# Fitting a nanobody to a helix of a RidA family protein

A glutamate sat in the middle of this site, a negative charge on a helix that also offered valine, proline and isoleucine side chains for packing. The target was a RidA family protein, and the binder was a 126-residue nanobody.

Target sequence: MSLELINPADLPVPEMYTQVVIATGSKLVFISGQQPEDTNGKLVGHGDFAAQARLSFANLGRALSAAGARPDQVCKITIYIVGYNRDEHVPIIETEQISLFGDHKPANVIVGVAIMSPGYLIEVDAIAVI

Starting nanobody: EVQLVESGGGLVQPGGSLRLSCAASGRTDNIHLMAWYRQAPGKGRELVAGITSKGKLLYADSVKGRFTISRDNAKNTLYLQMNSLRPEDTAVYYCAAFKYIDDYPQYHPWDTKIYWGQGTLVTVSS

Here is the predicted structure of the unmutated complex.
């Protein structure tokens, strides 16, 4: 498989994501939104966005491993945040993205949402190609 | 436009302590996160500790209880106190500053520029 990461000359060059990702491979991997839940399905980090983000990204890494996909094979992620506030949330997301992806920069969007299940503040999904 | 200079690395025995410093200069407005990362030979770069502009502290699980991040805003200096050092803490430690590109606080574009220092080597061995 291969990924081609493109930041066109007429768009900004971001540090935390890539404007365009072209993926070539034999298998598409779709990962359901990963929530800050333990293996028993219990919310971890009630009222604590940083703890929830850490576990949601860790669960994304677990889902990737189950598919036999590496983080550097991820093409796209979507991050859903209840009551999105840039100054509160972005620094935490940046640390978790670098922890999972290192220098790899998938295509990315952050979407503010009004509500999730009670107590849930974040959910993250992904698409990868093997 | 942000310059970061790390200091304080060196050779230390297991169980020892070091204090890293990172002096920031230049256009330091809109820095929303300062952090220490480390990279061991043959491995990827990993977060050690971070502090947001709102004062939230972030630590890797492997360093909780042993390392303390702090900031002196008057000196624009980030510190990492490393206690109870172990051989697995051996790495080049990098200071990073995450700065929003725009000056408009009114909504949510994710336009971050990341500035990295050149790194300071920490070696933990007998």
């Amino acid at each position: 498989m291969s990924l081609e990461l493109i930041n066109p000359a007429d768009l900004p060059v971001p540090e935390m994501y890539t404007q365009v990702v072209i993926a070539t491979g034999s298998k598409l991997v779709f990962i359901s939104g990963q929530q800050p839940e333990d293996t028993n399905g219990k919310l971890v980090g009630h009222g604590d966005f940083a703890a929830q983000a850490r576990l949601s990204f860790a669960n994304l890494g677990r889902a990737l491993s189950a598919a036999g996909a590496r983080p550097d094979q991820v093409c796209k992620i979507t991050i859903y945040i209840v009551g999105y506030n840039r100054d509160e949330h972005v620094p935490i997301i940046e640390t978790e993205q670098i922890s999972l992806f290192g220098d790899h920069k998938p295509a990315n969007v952050i979407v503010g949402v009004a509500i999730m299940s009670p107590g849930y503040l974040i959910e993250v999904d992904a698409i990868a190609v093997i | 436009e942000v310059q970061l200079v790390e200091s304080g690395g060196g050779l230390v025995q297991p169980g020892g302590s070091l204090r890293l410093s990172c002096a920031a200069s230049g256009r330091t407005d809109n820095i929303h996160l300062m952090a220490w990362y480390r990279q061991a030979p043959g491995k990827g770069r990993e977060l050690v500790a971070g502090i947001t502009s709102k004062g939230k502290l972030l630590y890797a699980d492997s360093v909780k209880g042993r390392f303390t991040i702090s900031r002196d805003n008057a000196k624009n200096t980030l510190y990492l106190q490393m206690n109870s050092l172990r051989p697995e803490d051996t790495a080049v430690y990098y200071c990073a500053a995450f700065k929003y590109i725009d000056d408009y606080p009114q909504y949510h574009p994710w336009d971050t520029k990341i500035y990295w220092g050149q790194g300071t080597l920490v070696t933990v061995s007998s």

Every structure and binding outcome here was predicted by computer, and none was measured. A script chose the changes, and each step was built on and compared with the current lead, the best design up to that point. All changes were in the binder, and numbering runs sequentially along each chain, not by an antibody scheme.

## Around target Arg86 and Pro91

The first step was Y100V. In CDR3, the binder's third binding loop, Tyr100 lay against target Arg86 and hydrogen-bonded to its backbone. Versus the starting design, the variant was predicted to be much the weaker binder. No reliable bound arrangement emerged. Valine is short and has no hydroxyl, so it probably could not replace the tyrosine's contacts.

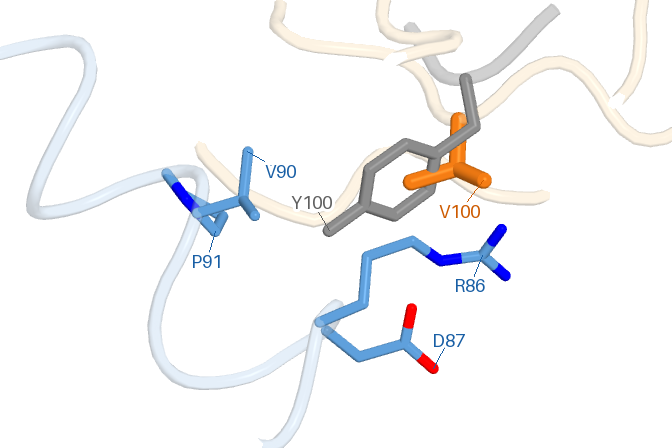
Y100V, with the old side chain in gray, the new one in orange and target Arg86, Asp87, Val90 and Pro91 in blue. Dashes in these pictures mark polar contacts in a single prediction; only those that persist from model to model count as bonds in the text.

L33S changed a CDR1 leucine that rested on target Pro91 and Thr95. With this change, predicted binding was far poorer. The nanobody could not be placed with confidence, which suggested that a small polar serine was no substitute for leucine's hydrophobic bulk against the helix.

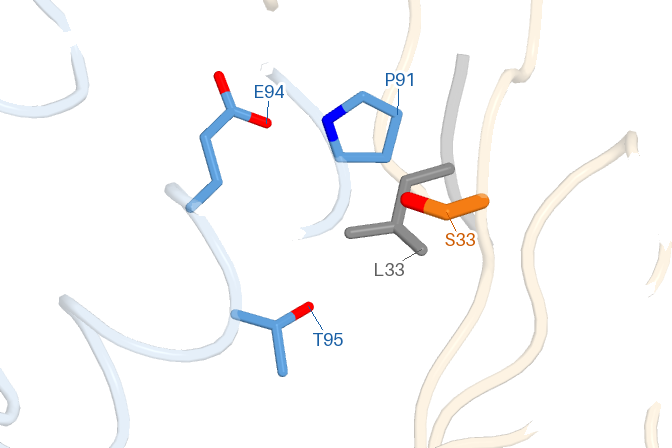
L33S beside target Pro91, Glu94 and Thr95.

Next door, H32L replaced a histidine that touched target Pro91 and both packed against and hydrogen-bonded to Glu94, the target's central glutamate. The computed consequence was roughly preserved binding, and the lead stayed. Binder Leu32 lay against target Asp87 and Pro91, so new packing may have offset the lost bond.

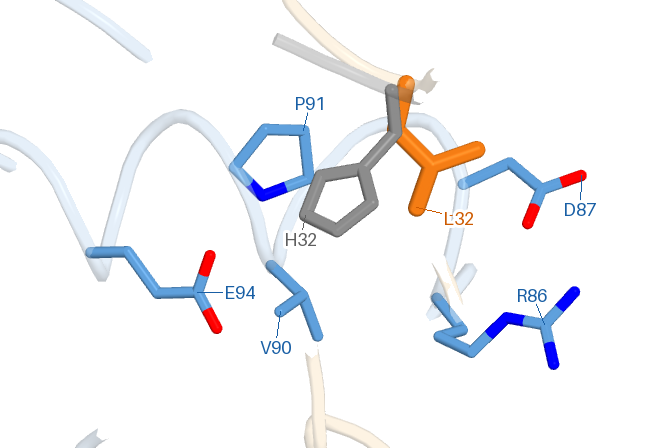
H32L among target Asp87, Val90, Pro91 and Glu94.

H32Y+K56T altered the same histidine along with CDR2's Lys56, which formed a salt bridge with target Asp48. Under these changes, modelled binding was much worse. There was no dependable structure to inspect. Crowding by tyrosine, loss of the charge pair or both could have been responsible.

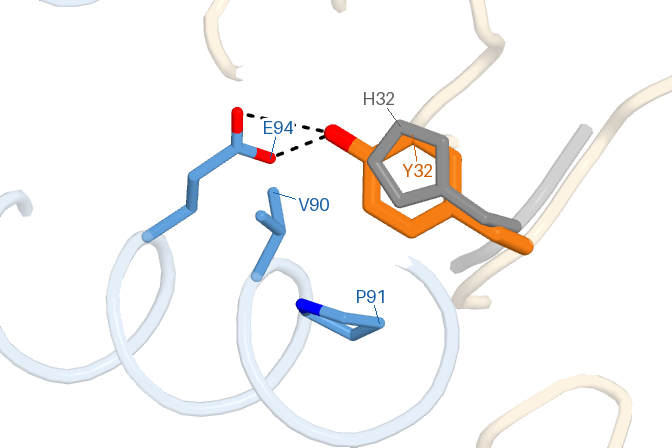
H32Y near target Val90, Pro91 and Glu94.

## CDR3 and the surface around target Glu94

P109M+W110G changed two CDR3 neighbors. Pro109 only grazed target Arg86, while Trp110 hydrogen-bonded to target Glu94 and spread across a patch including Met16, Val90, Ile93, Gln97 and Ile110. The prediction was that binding went up, and the pair became the current lead.

Binder Met109 took over much of the patch, touching target Met16, Ile93, Glu94, Gln97 and Ile110, while Gly110 just brushed target Tyr17. Glycine's flexibility may have let the loop turn methionine toward this largely hydrophobic surface, though neither change was tested alone.

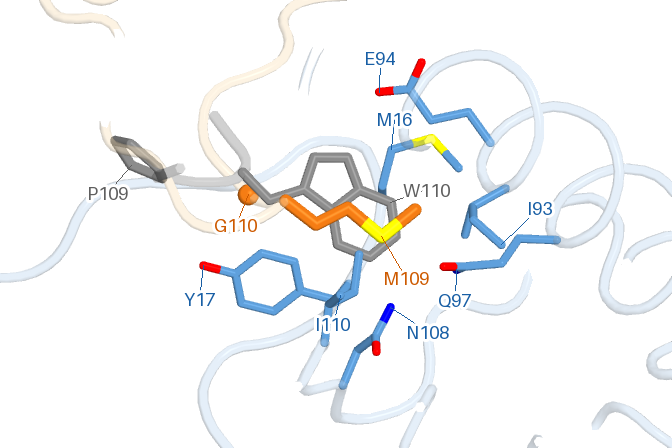
P109M+W110G with target Met16, Tyr17, Ile93, Glu94, Gln97 and Ile110.

F98H swapped a CDR3 phenylalanine that leaned on target Glu94 and Ile98. Against the current lead, this variant was predicted to be the stronger binder, and it was carried forward. Binder His98 hydrogen-bonded to target Glu94, and framework Leu47 gained a backbone hydrogen bond to target Ser99, although binder Lys113 lost hold of target Glu15. A carboxylate covered by a binder gives up water, so a polar ring plausibly suited it better than an oily one.

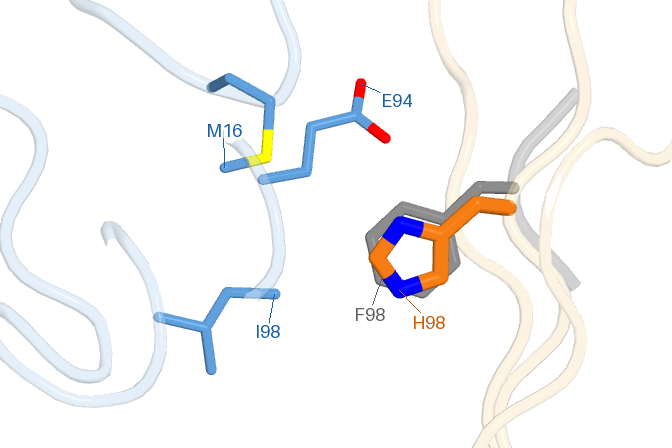
F98H facing target Met16, Glu94 and Ile98.

M109Y+I114K came next. By then binder Met109 rested on target Ile110, and binder Ile114 on target Glu15. With both replaced, binding was expected to be far poorer. The nanobody shifted, with its Lys114 forming salt bridges to target Glu15 and Glu94 and its Tyr109 scarcely reaching target Arg86. The new charge pairs apparently did not make up for lost packing, including that of framework Tyr37 on target Ile98.

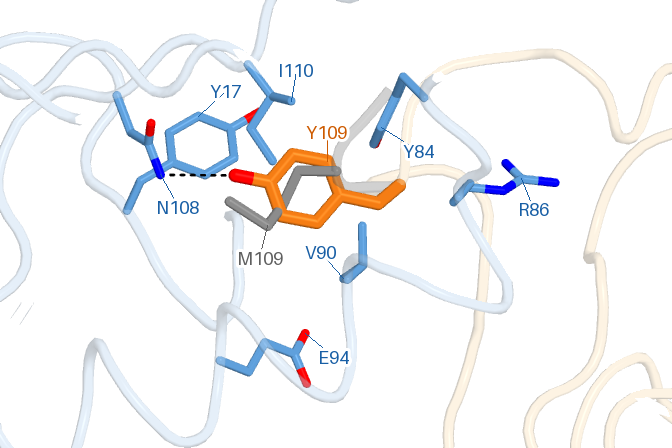
M109Y with target Tyr84, Arg86, Glu94 and Ile110.

H98R exchanged the binder histidine bonded to target Glu94 for arginine. The predicted consequence was greatly weakened binding. No trustworthy complex was found. Arginine has the charge to complement glutamate, but it was probably too long for this space.

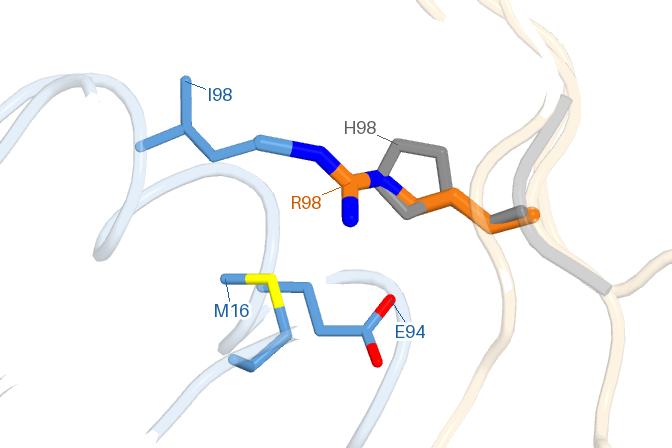
H98R near target Met16, Glu94 and Ile98.

H98F+Q106S returned that same Glu94 partner to phenylalanine and shortened binder Gln106, which skimmed target Arg86. Under this pair, computed binding was worse. Binder Phe98 again packed against target Glu94 and Ile98, and Ser106 made only glancing contact with target Tyr84 and Arg86. The likely cost was the loss of the histidine's hydrogen bond and the backbone bond to target Ser99.

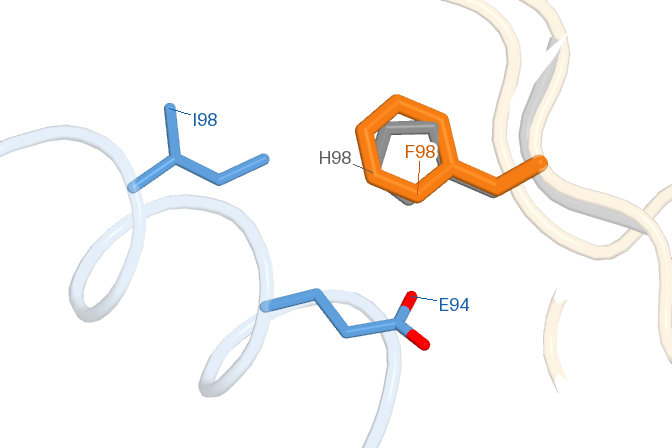
H98F against target Glu94 and Ile98.

## The start of the target helix and the flanking loops

Y100W+Q106S combined the same change at the lightly engaged Gln106 with one at binder Tyr100, which lay on target Arg86 and Val90 and bonded to the arginine's backbone. The modelled call was that binding rose, making this the current lead.

Binder Trp100 kept the packing and hydrogen-bonded to target Asp87, while Ser106 formed a backbone-to-backbone bond with target Arg86. Tryptophan's broad ring and NH donor seemed well matched to this spot, but the credit belonged to the pair.

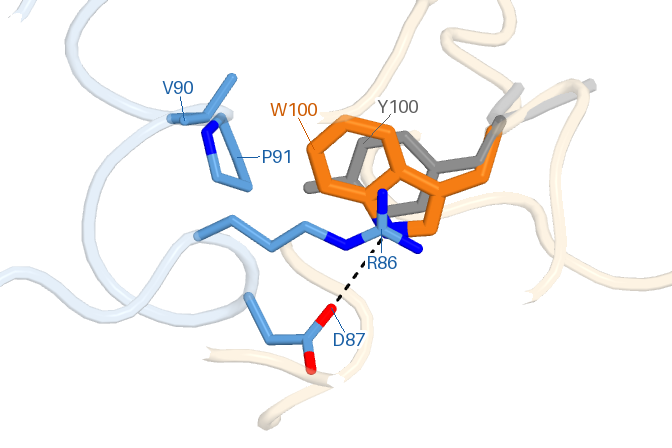
Y100W beside target Arg86, Asp87, Val90 and Pro91.

H32M+I114N replaced binder His32, which touched target Pro91 and bonded to Glu94, and binder Ile114, which lay against target Glu15. The variant was predicted to bind about as well as the current lead and was not kept. Its Met32 covered target Val90, Pro91 and Glu94, and its Asn114 made a backbone hydrogen bond with target Glu15 and another bond with Glu94. The glutamate may simply have traded one polar partner for another.

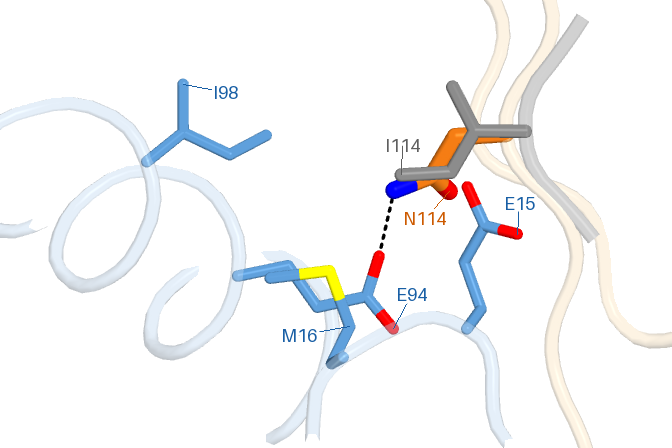
I114N with target Glu15, Met16, Glu94 and Ile98.

K56I+H98L changed the binder's salt-bridge partner for target Asp48 and one of its hydrogen-bond partners for target Glu94. With these changes, predicted binding was much poorer. Binder Ile56 settled on target Ile92 and binder Leu98 on target Glu94. Nonpolar packing was apparently a bad exchange for polar contacts with the two acids, though the blame could not be divided.

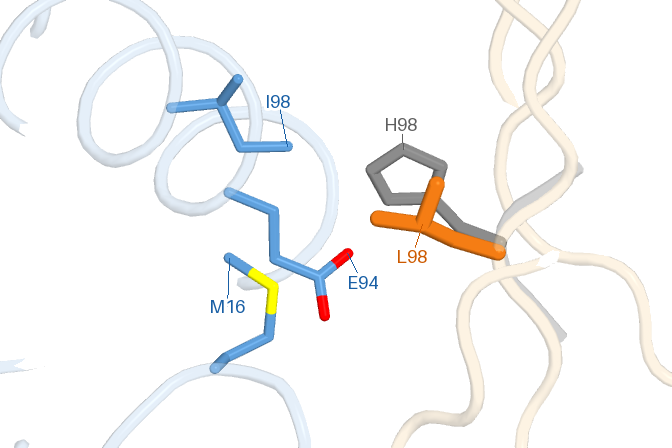
H98L facing target Met16, Glu94 and Ile98.

H32N+M109V altered binder His32, still on target Pro91 and Glu94, and binder Met109, now on target Tyr84 and Ile110. The modelled result was weakened binding. Asn32 kept only target Pro91 and Val109 only target Ile110, and CDR3 lost hydrogen bonds to target Arg86 and Asp87. The shorter side chains may have left the loops less well supported.

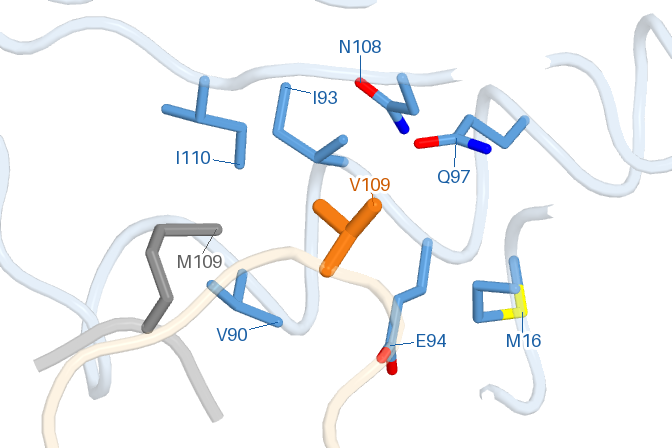
M109V, with the old binder laid onto the new pose, near target Met16, Ile93, Glu94 and Ile110.

## Along the target helix from Arg86 to Thr95

L58I+W100D changed a CDR2 leucine resting on target Ile92 and the tryptophan contacting target Arg86, Asp87 and Val90. Under these changes, predicted binding was far worse. Binder Ile58 held the leucine's contact and Asp100 paired with target Arg86, but the salt bridges of binder Asp102 and Lys56 disappeared. Losing the ring was a plausible cause, as was placing an acid near target Asp87.

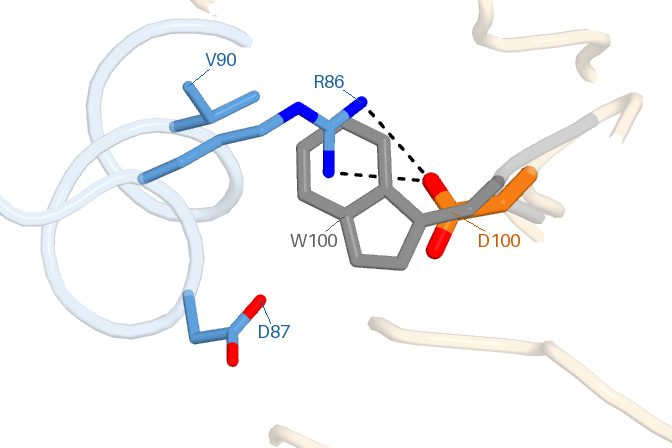
W100D beside target Arg86, Asp87 and Val90.

W100M+M109I replaced that tryptophan again, along with the methionine lying on target Tyr84 and Ile110. The computed call was that binding fell. Binder Met100 touched only target Arg86, and Ile109 hardly reached the same residue. Both positions stayed hydrophobic, so shape and reach probably mattered too.

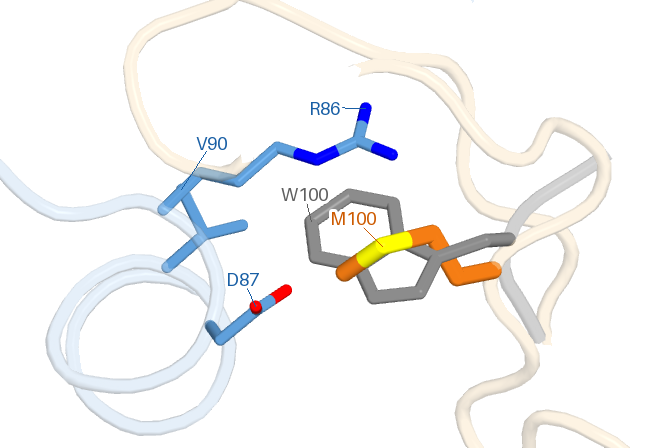
W100M near target Arg86, Asp87 and Val90.

S106I+T112Y enlarged two small binder residues: Ser106, bonded through its backbone to target Arg86, and Thr112, which touched and hydrogen-bonded to target Glu94. Versus the current lead, this was predicted to be a much weaker binder. Its Ile106 found no stable contact, and its Tyr112 pressed on target Met16 and Glu94 without the threonine's bond. Either missing hydrogen bond could have contributed.

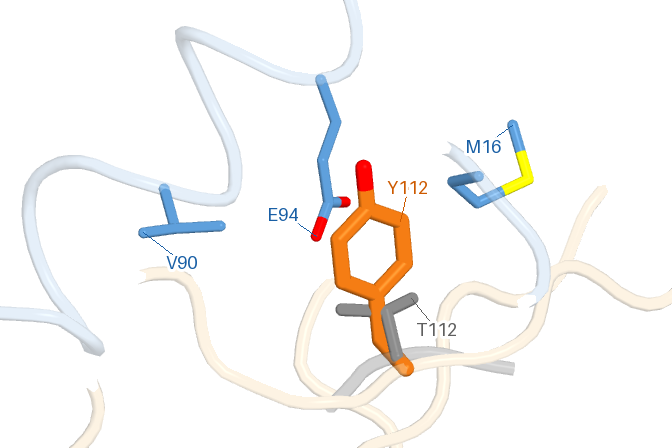
T112Y among target Met16, Val90 and Glu94.

L33I+P105Y involved two binder residues then in faint contact, Leu33 with target Pro91 and Thr95, and Pro105 with target Arg86. With both changed, binding was expected to be poorer. Ile33 packed against target Pro91 and Tyr105 against target Arg86 and Asp87. These gains did not explain the decline, though binder Ser106 lost its backbone bond, hinting that proline had helped shape the loop.

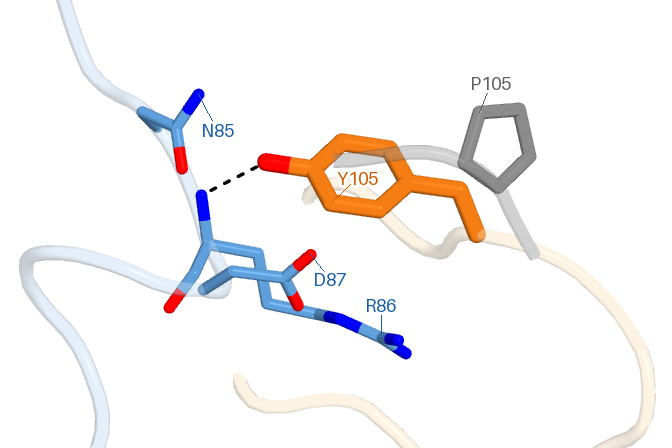
P105Y beside target Asn85, Arg86 and Asp87.

## The whole interface

The best design overall carried F98H+Y100W+Q106S+P109M+W110G. It was predicted to bind far better than the start, and its interface was modelled with confidence.

Final nanobody: EVQLVESGGGLVQPGGSLRLSCAASGRTDNIHLMAWYRQAPGKGRELVAGITSKGKLLYADSVKGRFTISRDNAKNTLYLQMNSLRPEDTAVYYCAAHKWIDDYPSYHMGDTKIYWGQGTLVTVSS

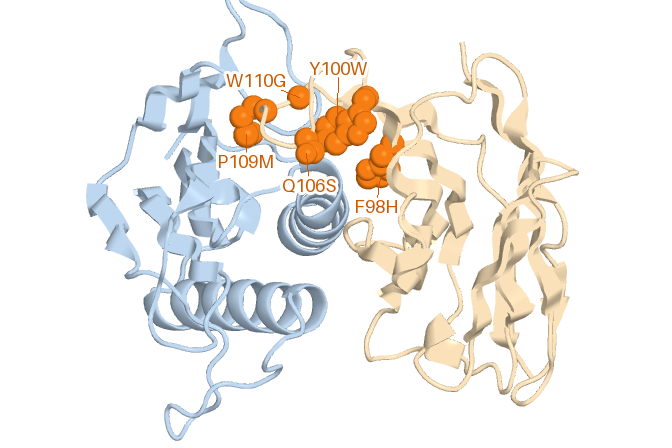
The final complex, with the target in pale blue, the binder in pale orange and side chains that differ from the start as orange spheres.

The predictions favored modestly sized hydrogen-bonding side chains around target Glu94. Binder His98 was the clearest case, accompanied by Thr112 and the more replaceable His32. At target Arg86, Asp87 and Val90, they favored a large aromatic at binder position 100, supported by a salt bridge from Asp102 and backbone bonds from Tyr104 and Ser106.

For the patch around target Ile110, the preferred binder arrangement was a flexible methionine at 109 followed by glycine. Leucine was favored at binder position 33 against the helix, as was lysine at 56 opposite target Asp48, although the evidence for positions 56, 106, 109, 110 and 112 came only from paired changes.

The predictions argued against arginine at binder position 98, valine at 100 and serine at 33. Less directly, they also disfavored branched or aromatic replacements at 109, and added bulk that cost hydrogen bonds to target Glu94 or Arg86.